# Substitutions in a minibinder against an Alphaproteobacteria thioesterase

Target thioesterase: MSKDKSQGAQAAPDLTQAGAFKRWTRVTLRFSDQDSLGHINNVAYAAYVEQARVALIDSLMRSRGKEAGIDYILANVVIDYRHEMHFPGAVDVGARLLKIGTKSITSGYGLFKDGVNMATATSVNVFFDPRTKKTVPIPEALREILERELKNA

Starting binder, 90 residues: MSRRERRREAERERRRRLQELSRYSQRLAEDFIAALDSDDPEAYERFQERTAQYVAAMREGGFRVYFEYNQFELIREFVEEARRRRRRRR

Modelled complex:
Amino acid sequence: MSKDKSQGAQAAPDLTQAGAFKRWTRVTLRFSDQDSLGHINNVAYAAYVEQARVALIDSLMRSRGKEAGIDYILANVVIDYRHEMHFPGAVDVGARLLKIGTKSITSGYGLFKDGVNMATATSVNVFFDPRTKKTVPIPEALREILERELKNA
Amino acid sequence: MSRRERRREAERERRRRLQELSRYSQRLAEDFIAALDSDDPEAYERFQERTAQYVAAMREGGFRVYFEYNQFELIREFVEEARRRRRRRR
């Protein structure tokens, strides 16, 4: 196995590799997740990503986000489908931070069934004040938590 | 080109594709923020049109973009609330 890592000083993590993730959410596949062709519906992949996204972000926001009176909303999620999945079984969704912006965070995901990468995804969440309905910069206390998570990812 | 070299090239190409996905999602997020913070009554409509253009470009690149439940409805609410506040101050 060639591991020519000398060309990159800092590379974006490879979301197709289970080793890119330390946080995991297991989602049991439902028979009803399948379309009429027997494949897990593409929309269901988004739901599996959502489960992992909420687990990651709510964990990080716990006290500091609630204390600040801010919330977060999903700006987008982009999914790269690699293989069709089939009921039965479970999918393991790895999740991690990729980037911390002024008002947003970017997260990455890998969906794995039986050790095979079935899909990858990225999402961007934006912080806002639900009373003013305007976006807000990440409060400093929450930013410190997010930066610590990013370093440890 | 050897088999090993083709595998490495495929892996690098896949990573470049994922980075491109990240750039598209960042641009969408910037447009989303701008639409949420705008006082312009037509901001929602401009965001919708621009989003459709990005989605089409991503689909041509082999990607799929999902928005969590009715995000366009949320932006519309933000814009309408801003319009109501301006009318009340008159």
């Amino acid at each position: 196995m060639s591991k020519d890592k000398s060309q990159g000083a800092q590379a974006a993590p490879d979301l197709t590799q289970a080793g890119a993730f330390k946080r995991w959410t297991r989602v049991t596949l439902r028979f009803s997740d399948q379309d009429s062709l027997g494949h897990i519906n593409n929309v269901a992949y988004a739901a599996y990503v959502e489960q992992a996204r909420v687990a990651l972000i709510d964990s990080l926001m716990r006290s500091r986000g609630k204390e600040a009176g801010i919330d977060y909303i999903l700006a987008n999620v982009v999914i790269d489908y690699r293989h069709e999945m089939h009921f039965p079984g479970a999918v393991d969704v790895g999740a991690r931070l990729l980037k911390i912006g002024t008002k947003s965070i970017t997260s990455g995901y890998g969906l794995f069934k039986d050790g095979v990468n079935m899909a990858t995804a990225t999402s961007v969440n934006v912080f806002f004040d639900p009373r003013t309905k305007k976006t807000v910069p990440i409060p400093e206390a929450l930013r410190e938590i997010l930066e610590r998570e990013l370093k440890n990812a | 080109m050897s088999r090993r070299e083709r595998r490495r090239e495929a892996e690098r190409e896949r990573r470049r594709r994922l980075q491109e996905l990240s750039r598209y999602s960042q641009r969408l997020a910037e447009d989303f923020i701008a639409a949420l913070d705008s006082d312009d009554p037509e901001a929602y409509e401009r965001f919708q049109e621009r989003t459709a253009q990005y989605v089409a470009a991503m689909r041509e690149g082999g990607f799929r973009v999902y928005f969590e439940y009715n995000q366009f409805e949320l932006i519309r609410e933000f814009v309408e609330e801003a319009r109501r506040r301006r009318r009340r101050r008159r």

The site centres on the target's strand running from I73 to Y81. Binder helix 1 lies across it, reaching target K103, V124, V126 and T135. A short binder strand pairs with the backbone of target V77 and I79, and binder helix 3 meets target F128 and K133.

Every structure and outcome here is predicted by a model, and no binding was measured. Each step applies its substitutions to the incumbent, the best design so far, and is compared with it.

## Step 1: R4->H + D37->T

The variant ranks far worse and is discarded. In the starting design, binder D37 forms a salt bridge with target K103 and hydrogen bonds to both the side chain and backbone of target T135. The variant has no reliable pose. Threonine cannot supply the charge, and binder R4 has no lasting contact to lose, so D37->T is the likelier cause.

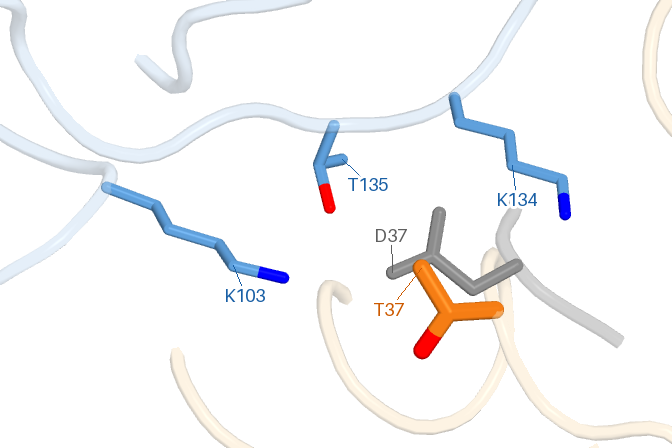
Binder D37->T beside target K103, K134 and T135, with the old side chain gray, the new one orange and target residues blue. Here and below, any dashes link polar atoms that lie close in one sampled model; the discussion ignores those that don't recur across predictions.

## Step 2: D37->R + E68->L

This pair is far inferior by the score and is dropped. The model cannot place the binder with confidence. Arginine at binder position 37 would face target K103 with a like charge, while leucine cannot keep binder E68's salt bridge to target R53. Either change could be responsible.

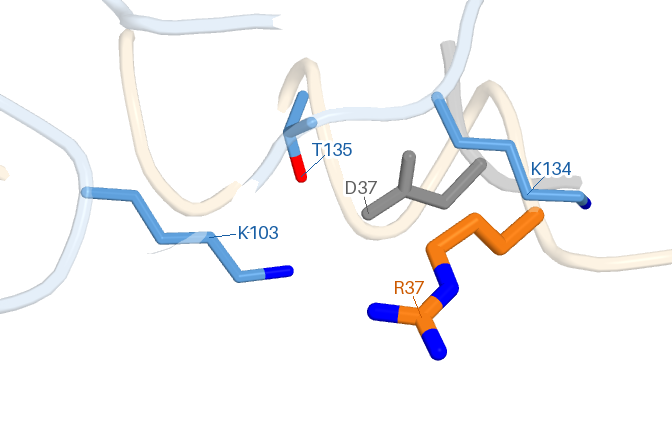
Binder D37->R, laid onto the earlier pose, with target K103, K134 and T135.

## Step 3: R8->E + R17->K

The ranking is about the same, so the incumbent stays. Binder position 8 has no persistent target contact with either charge. Binder R17 forms a salt bridge with target D80 that the shorter lysine does not keep, which suggests that this bridge contributes little.

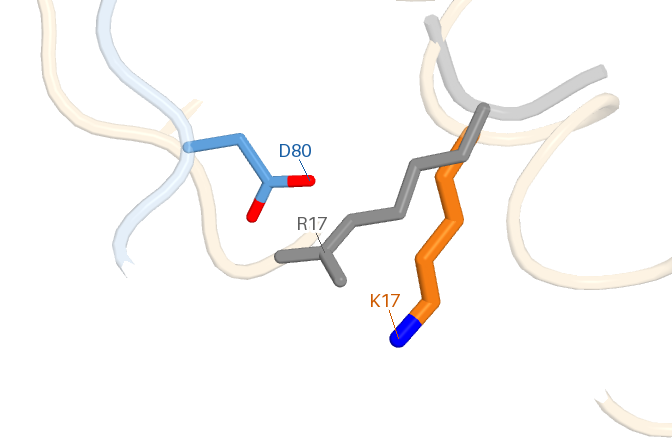
Binder R17->K near target D80.

## Step 4: R7->K + F32->E

The result ranks far worse and is not kept. Binder F32 rests on target I73, A75 and V126, whereas glutamate retains only A75. Placing a charge on this nonpolar patch in exchange for an aromatic ring probably explains the drop, since binder position 7 stays clear of the target in both designs.

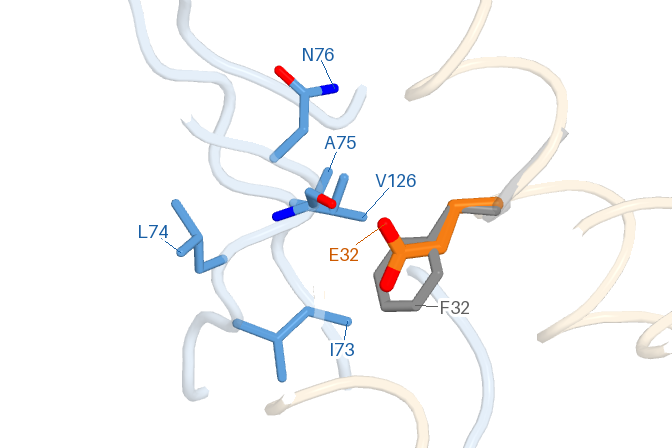
Binder F32->E with target I73, L74, A75, N76 and V126.

## Step 5: R15->F + Q26->M + L28->V + E68->D

By the score this set is far inferior, and the incumbent holds. No dependable pose emerges. Phenylalanine cannot form binder R15's salt bridge to target D14, and methionine is a poor replacement for binder Q26's hydrogen bond to target T106. Aspartate shortens binder E68's reach toward target R53, while binder L28 only grazes target N76 to begin with. The four effects cannot be separated.

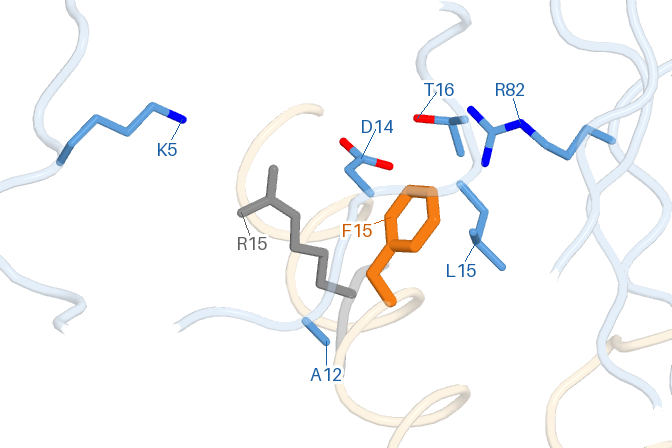
Binder R15->F, laid onto the earlier pose, with target residues including D14, L15, T16 and R82.

## Step 6: L18->I + F78->D

The variant ranks about level with the incumbent and is not adopted. Binder position 18 only brushes the target with either side chain. Binder F78 lies against target F128 and K133, and aspartate trades that packing for a salt bridge to K133. The charge pair may compensate for the lost ring.

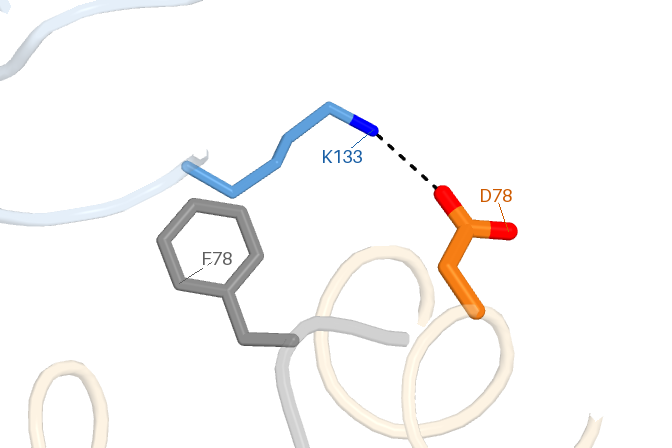
Binder F78->D beside target K133, with the old binder laid onto the new pose.

## Step 7: R14->H + S25->N + F32->W + R64->H

This combination ranks far worse and is set aside. Its pose is uncertain, and all four positions touch the target in the incumbent. Binder R14 forms a salt bridge with target D80, binder S25 has a backbone hydrogen bond to target N76, and binder R64 pairs with target I79 while leaning on Y81. Tryptophan may be too bulky for binder F32's patch, but no single cause is established.

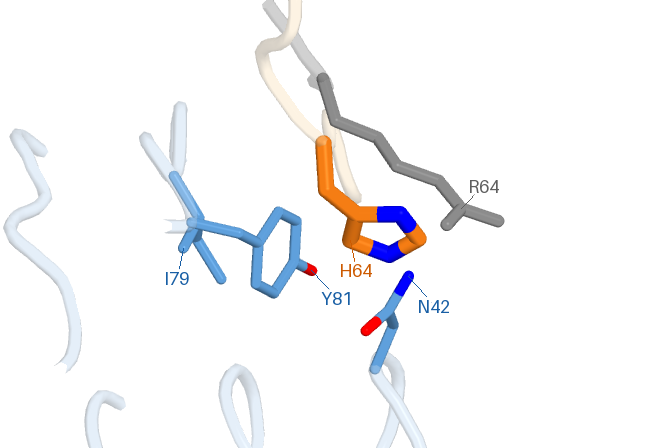
Binder R64->H, laid onto the earlier pose, with target N42, I79 and Y81.

## Step 8: V65->W + Q71->L

The score is essentially unchanged, and the incumbent remains. Binder V65 sits against target V78, but in the variant's shifted pose tryptophan only skims target I79 and Y81. Binder Q71 gives up a hydrogen bond to the backbone of target L74, and leucine packs against target I73 and L74 instead. Gains and losses appear to cancel.

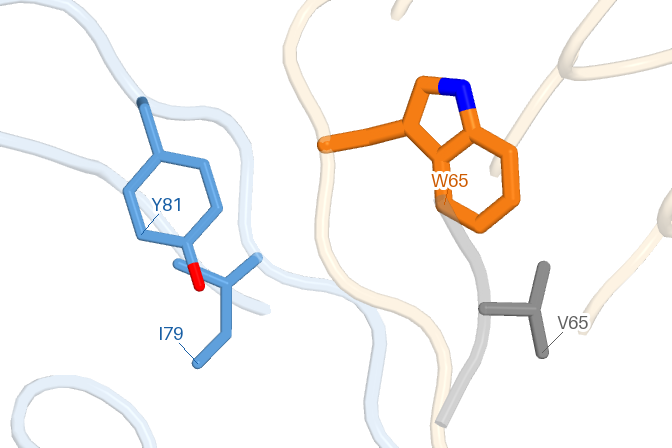
Binder V65->W near target I79 and Y81, with the old binder laid onto the new pose.

## Step 9: R4->V + R14->D + I33->T + F78->V

The design is far inferior by the score and goes no further. It yields no trustworthy pose. Aspartate at binder position 14 would repel target D80, which the arginine attracts. Threonine is smaller and more polar than binder I33, which nestles against target K103, V126 and T135, and valine offers target F128 less surface than binder F78 does. Any of these may contribute.

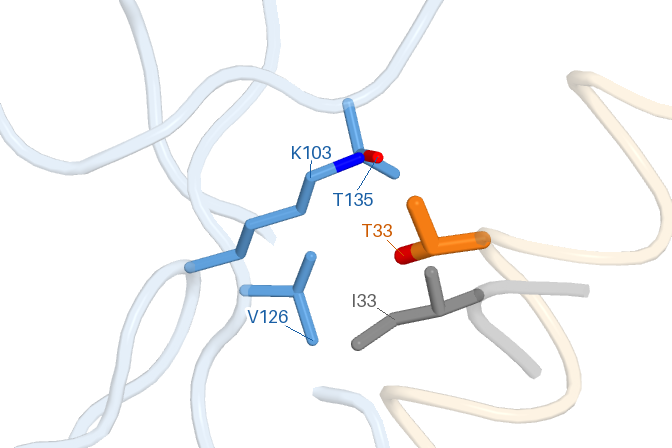
Binder I33->T, laid onto the earlier pose, with target K103, V126 and T135.

## Step 10: R4->D + R8->L

This variant ranks about the same and does not replace the incumbent. Neither binder position holds a contact with the target before or after, so the start of helix 1 appears tolerant of both acidic and nonpolar side chains.

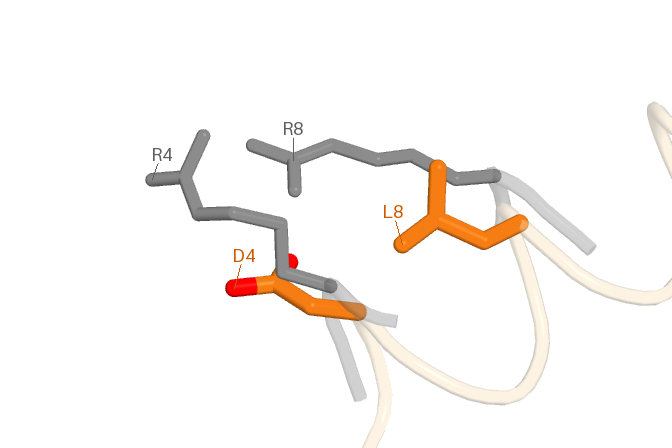
Binder R4->D + R8->L, with the old binder laid onto the new pose and no target residue close enough to draw.

## Step 11: F32->Y + I33->R

Together these rank far worse, and neither is kept. The model finds no convincing placement. Tyrosine would bring a hydroxyl to the nonpolar patch at target I73, A75 and V126, and arginine would put a positive charge beside target K103. Both plausibly disturb the hydrophobic face of binder helix 1.

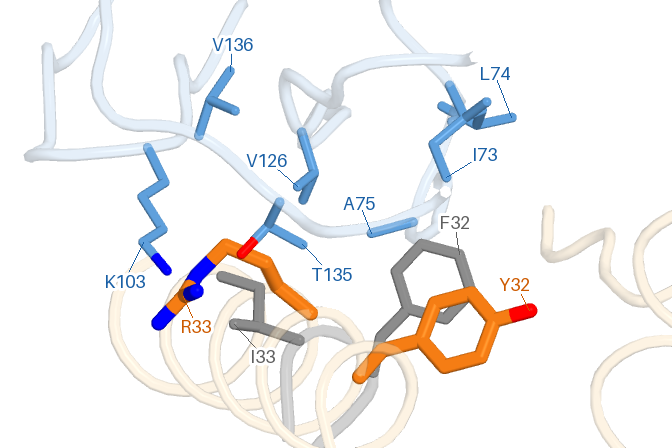
Binder F32->Y + I33->R, laid onto the earlier pose, with target residues including I73, A75, K103, V126 and T135.

## Step 12: L21->M + G61->A + R64->E + Y66->L

The variant is superior by the score, and all four substitutions pass into the new incumbent. Binder L21 packs only on target V78, while the longer methionine also reaches target T120, A121 and T122. Binder position 61 remains off the interface, though alanine may steady helix 2.

Binder E64 keeps the arginine's backbone pairing with target I79 and its packing on Y81. Binder L66 keeps the backbone pairing with target V77 and the packing on A46 and I79, but loses the tyrosine's contacts with target V43 and Y81. Elsewhere, binder R14 gains a salt bridge to target D14. The wider methionine contact may help, but no substitution is tested alone.

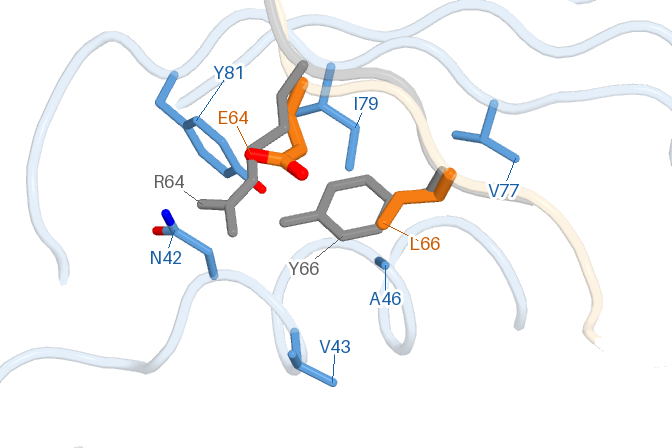
Binder Y66->L + R64->E with target N42, V43, A46, V77, I79 and Y81.

## Step 13: R17->S + I33->L + D37->T + E64->R

Against the new incumbent this ranks far worse and is dropped. No reliable pose is found. Serine cannot keep binder R17's salt bridge to target D80, leucine reshapes binder I33's contact with target V126, and E64->R restores the starting residue at the pairing with target I79. D37->T again removes the charge facing target K103, and its presence in step 1 as well makes it the leading suspect.

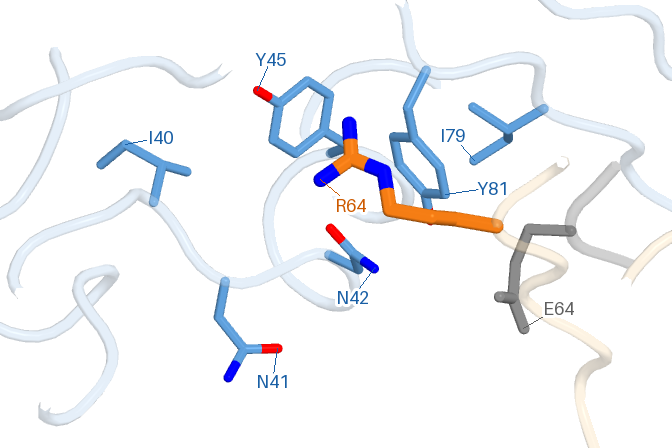
Binder E64->R, laid onto the earlier pose, with target residues including N42, Y45, I79 and Y81.

## Step 14: S25->N + V65->P

The pair is far inferior by the score, leaving the incumbent in place. Binder S25 hydrogen bonds to target N76 and T122. Asparagine keeps a bond to N76, loses T122, and reaches the backbone of target V77 and the side of V78. Binder V65's faint contact with target V77 disappears. Proline may distort the binder's pairing strand, or the larger asparagine may fit poorly, and the contacts do not settle which.

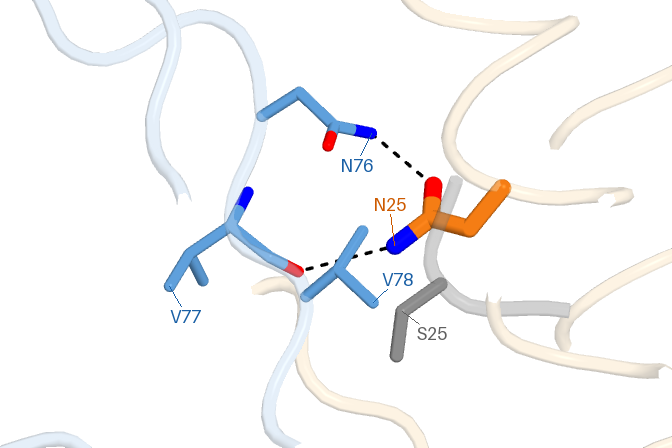
Binder S25->N with target N76, V77 and V78, the old binder laid onto the new pose.

## Step 15: L28->V + R90->Q

This design ranks better and becomes the incumbent, carrying both substitutions. Binder L28 presses on target N76, which the smaller valine hardly reaches, and binder L36 gains packing on target I73. Binder position 90 has no stable target contact in either form. Less bulk may let helix 1 settle differently, but the contacts explain the gain only weakly. L28->V also appears in step 5, so a different background or its partners there may account for that drop.

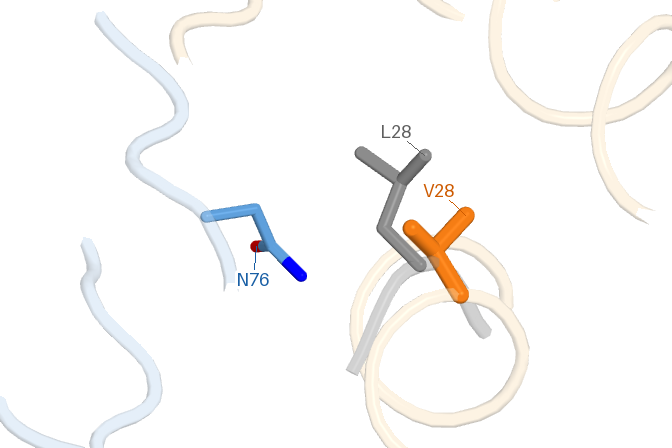
Binder L28->V beside target N76.

## Step 16: L18->F + F67->P

The variant ranks far worse and is discarded. Binder L18 has no regular target contact in the incumbent, and phenylalanine only grazes target L15. Proline loses binder F67's packing on target N76. The pose shifts, and binder L36 comes away from target I73. A proline directly after the pairing strand is the more plausible cause.

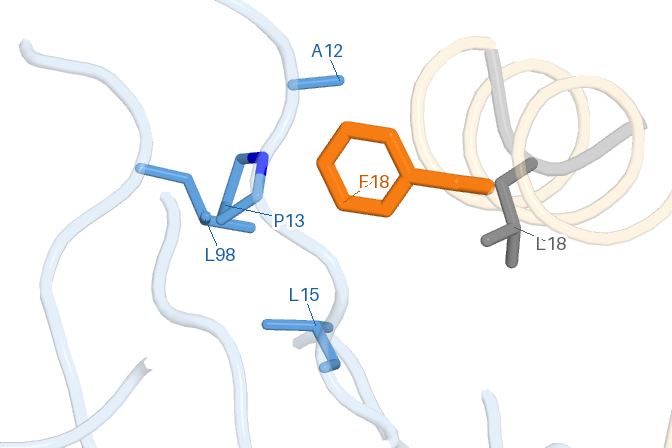
Binder L18->F with target A12, P13, L15 and L98.

## Step 17: Q26->E + Q71->A

By the score the result is far inferior, and the incumbent stands. Binder E26 keeps the glutamine's hydrogen bond to target T106 and adds a salt bridge to target K99. Binder position 71 exchanges a faint contact with target A75 for one with L74. These local changes do not explain the drop. It may reflect losses elsewhere, as binder L36 leaves target I73 and binder F78 leaves target F128 and K134.

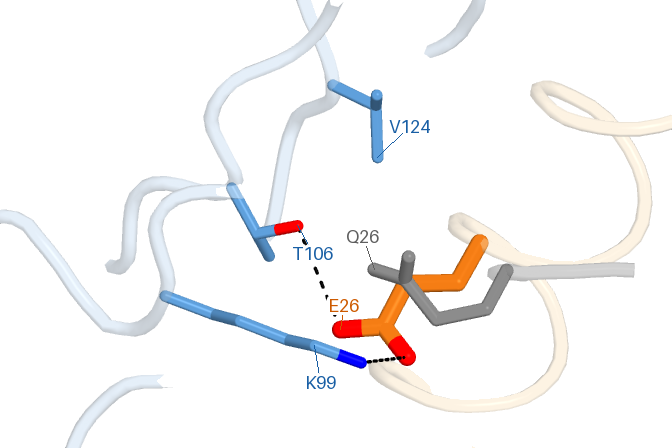
Binder Q26->E with target K99, T106 and V124.

## The resulting design

The best design overall comes from step 15 and carries L21->M + L28->V + G61->A + R64->E + Y66->L + R90->Q. It ranks far better than the start, and its interface is predicted with confidence.

Final binder: MSRRERRREAERERRRRLQEMSRYSQRVAEDFIAALDSDDPEAYERFQERTAQYVAAMREAGFEVLFEYNQFELIREFVEEARRRRRRRQ

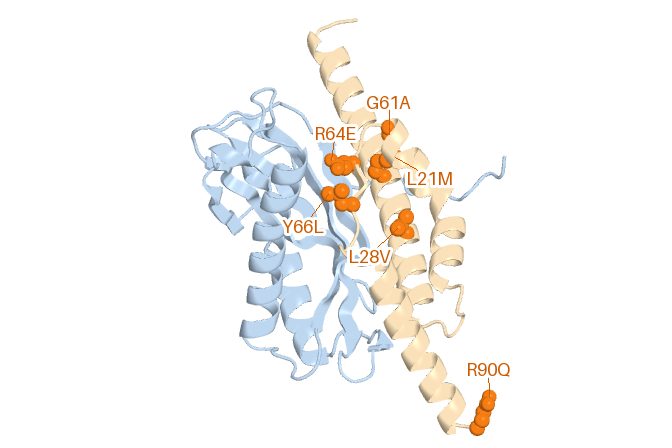
The whole final complex, with the target pale blue, the binder pale orange and side chains that differ from the start as orange spheres.

## What the target wants from a binder

The predictions favor a nonpolar face on binder helix 1, with A29 on target V124, F32 on target I73 and A75, I33 on target V126, and L36 on target I73 and T135. Next to it they favor an acid at binder position 37, facing target K103 and T135. Every variant that changes binder F32, I33 or D37 ranks far worse, though always with other substitutions present.

Along the target strand, the preferred design pairs the backbone of binder E64 and L66 with target I79 and V77. A small polar binder S25 and an aromatic F67 meet target N76, binder M58 and F63 cover target V78, and binder Q26 hydrogen bonds to target T106.

The predictions argue against charges at binder positions 32 and 33, loss of the acid at 37, and proline in or beside the pairing strand. Binder positions 4 and 8 look tolerant, and on the starting design position 78 accepts either a ring or an acid near target K133. An added salt bridge does not by itself ensure a better ranking.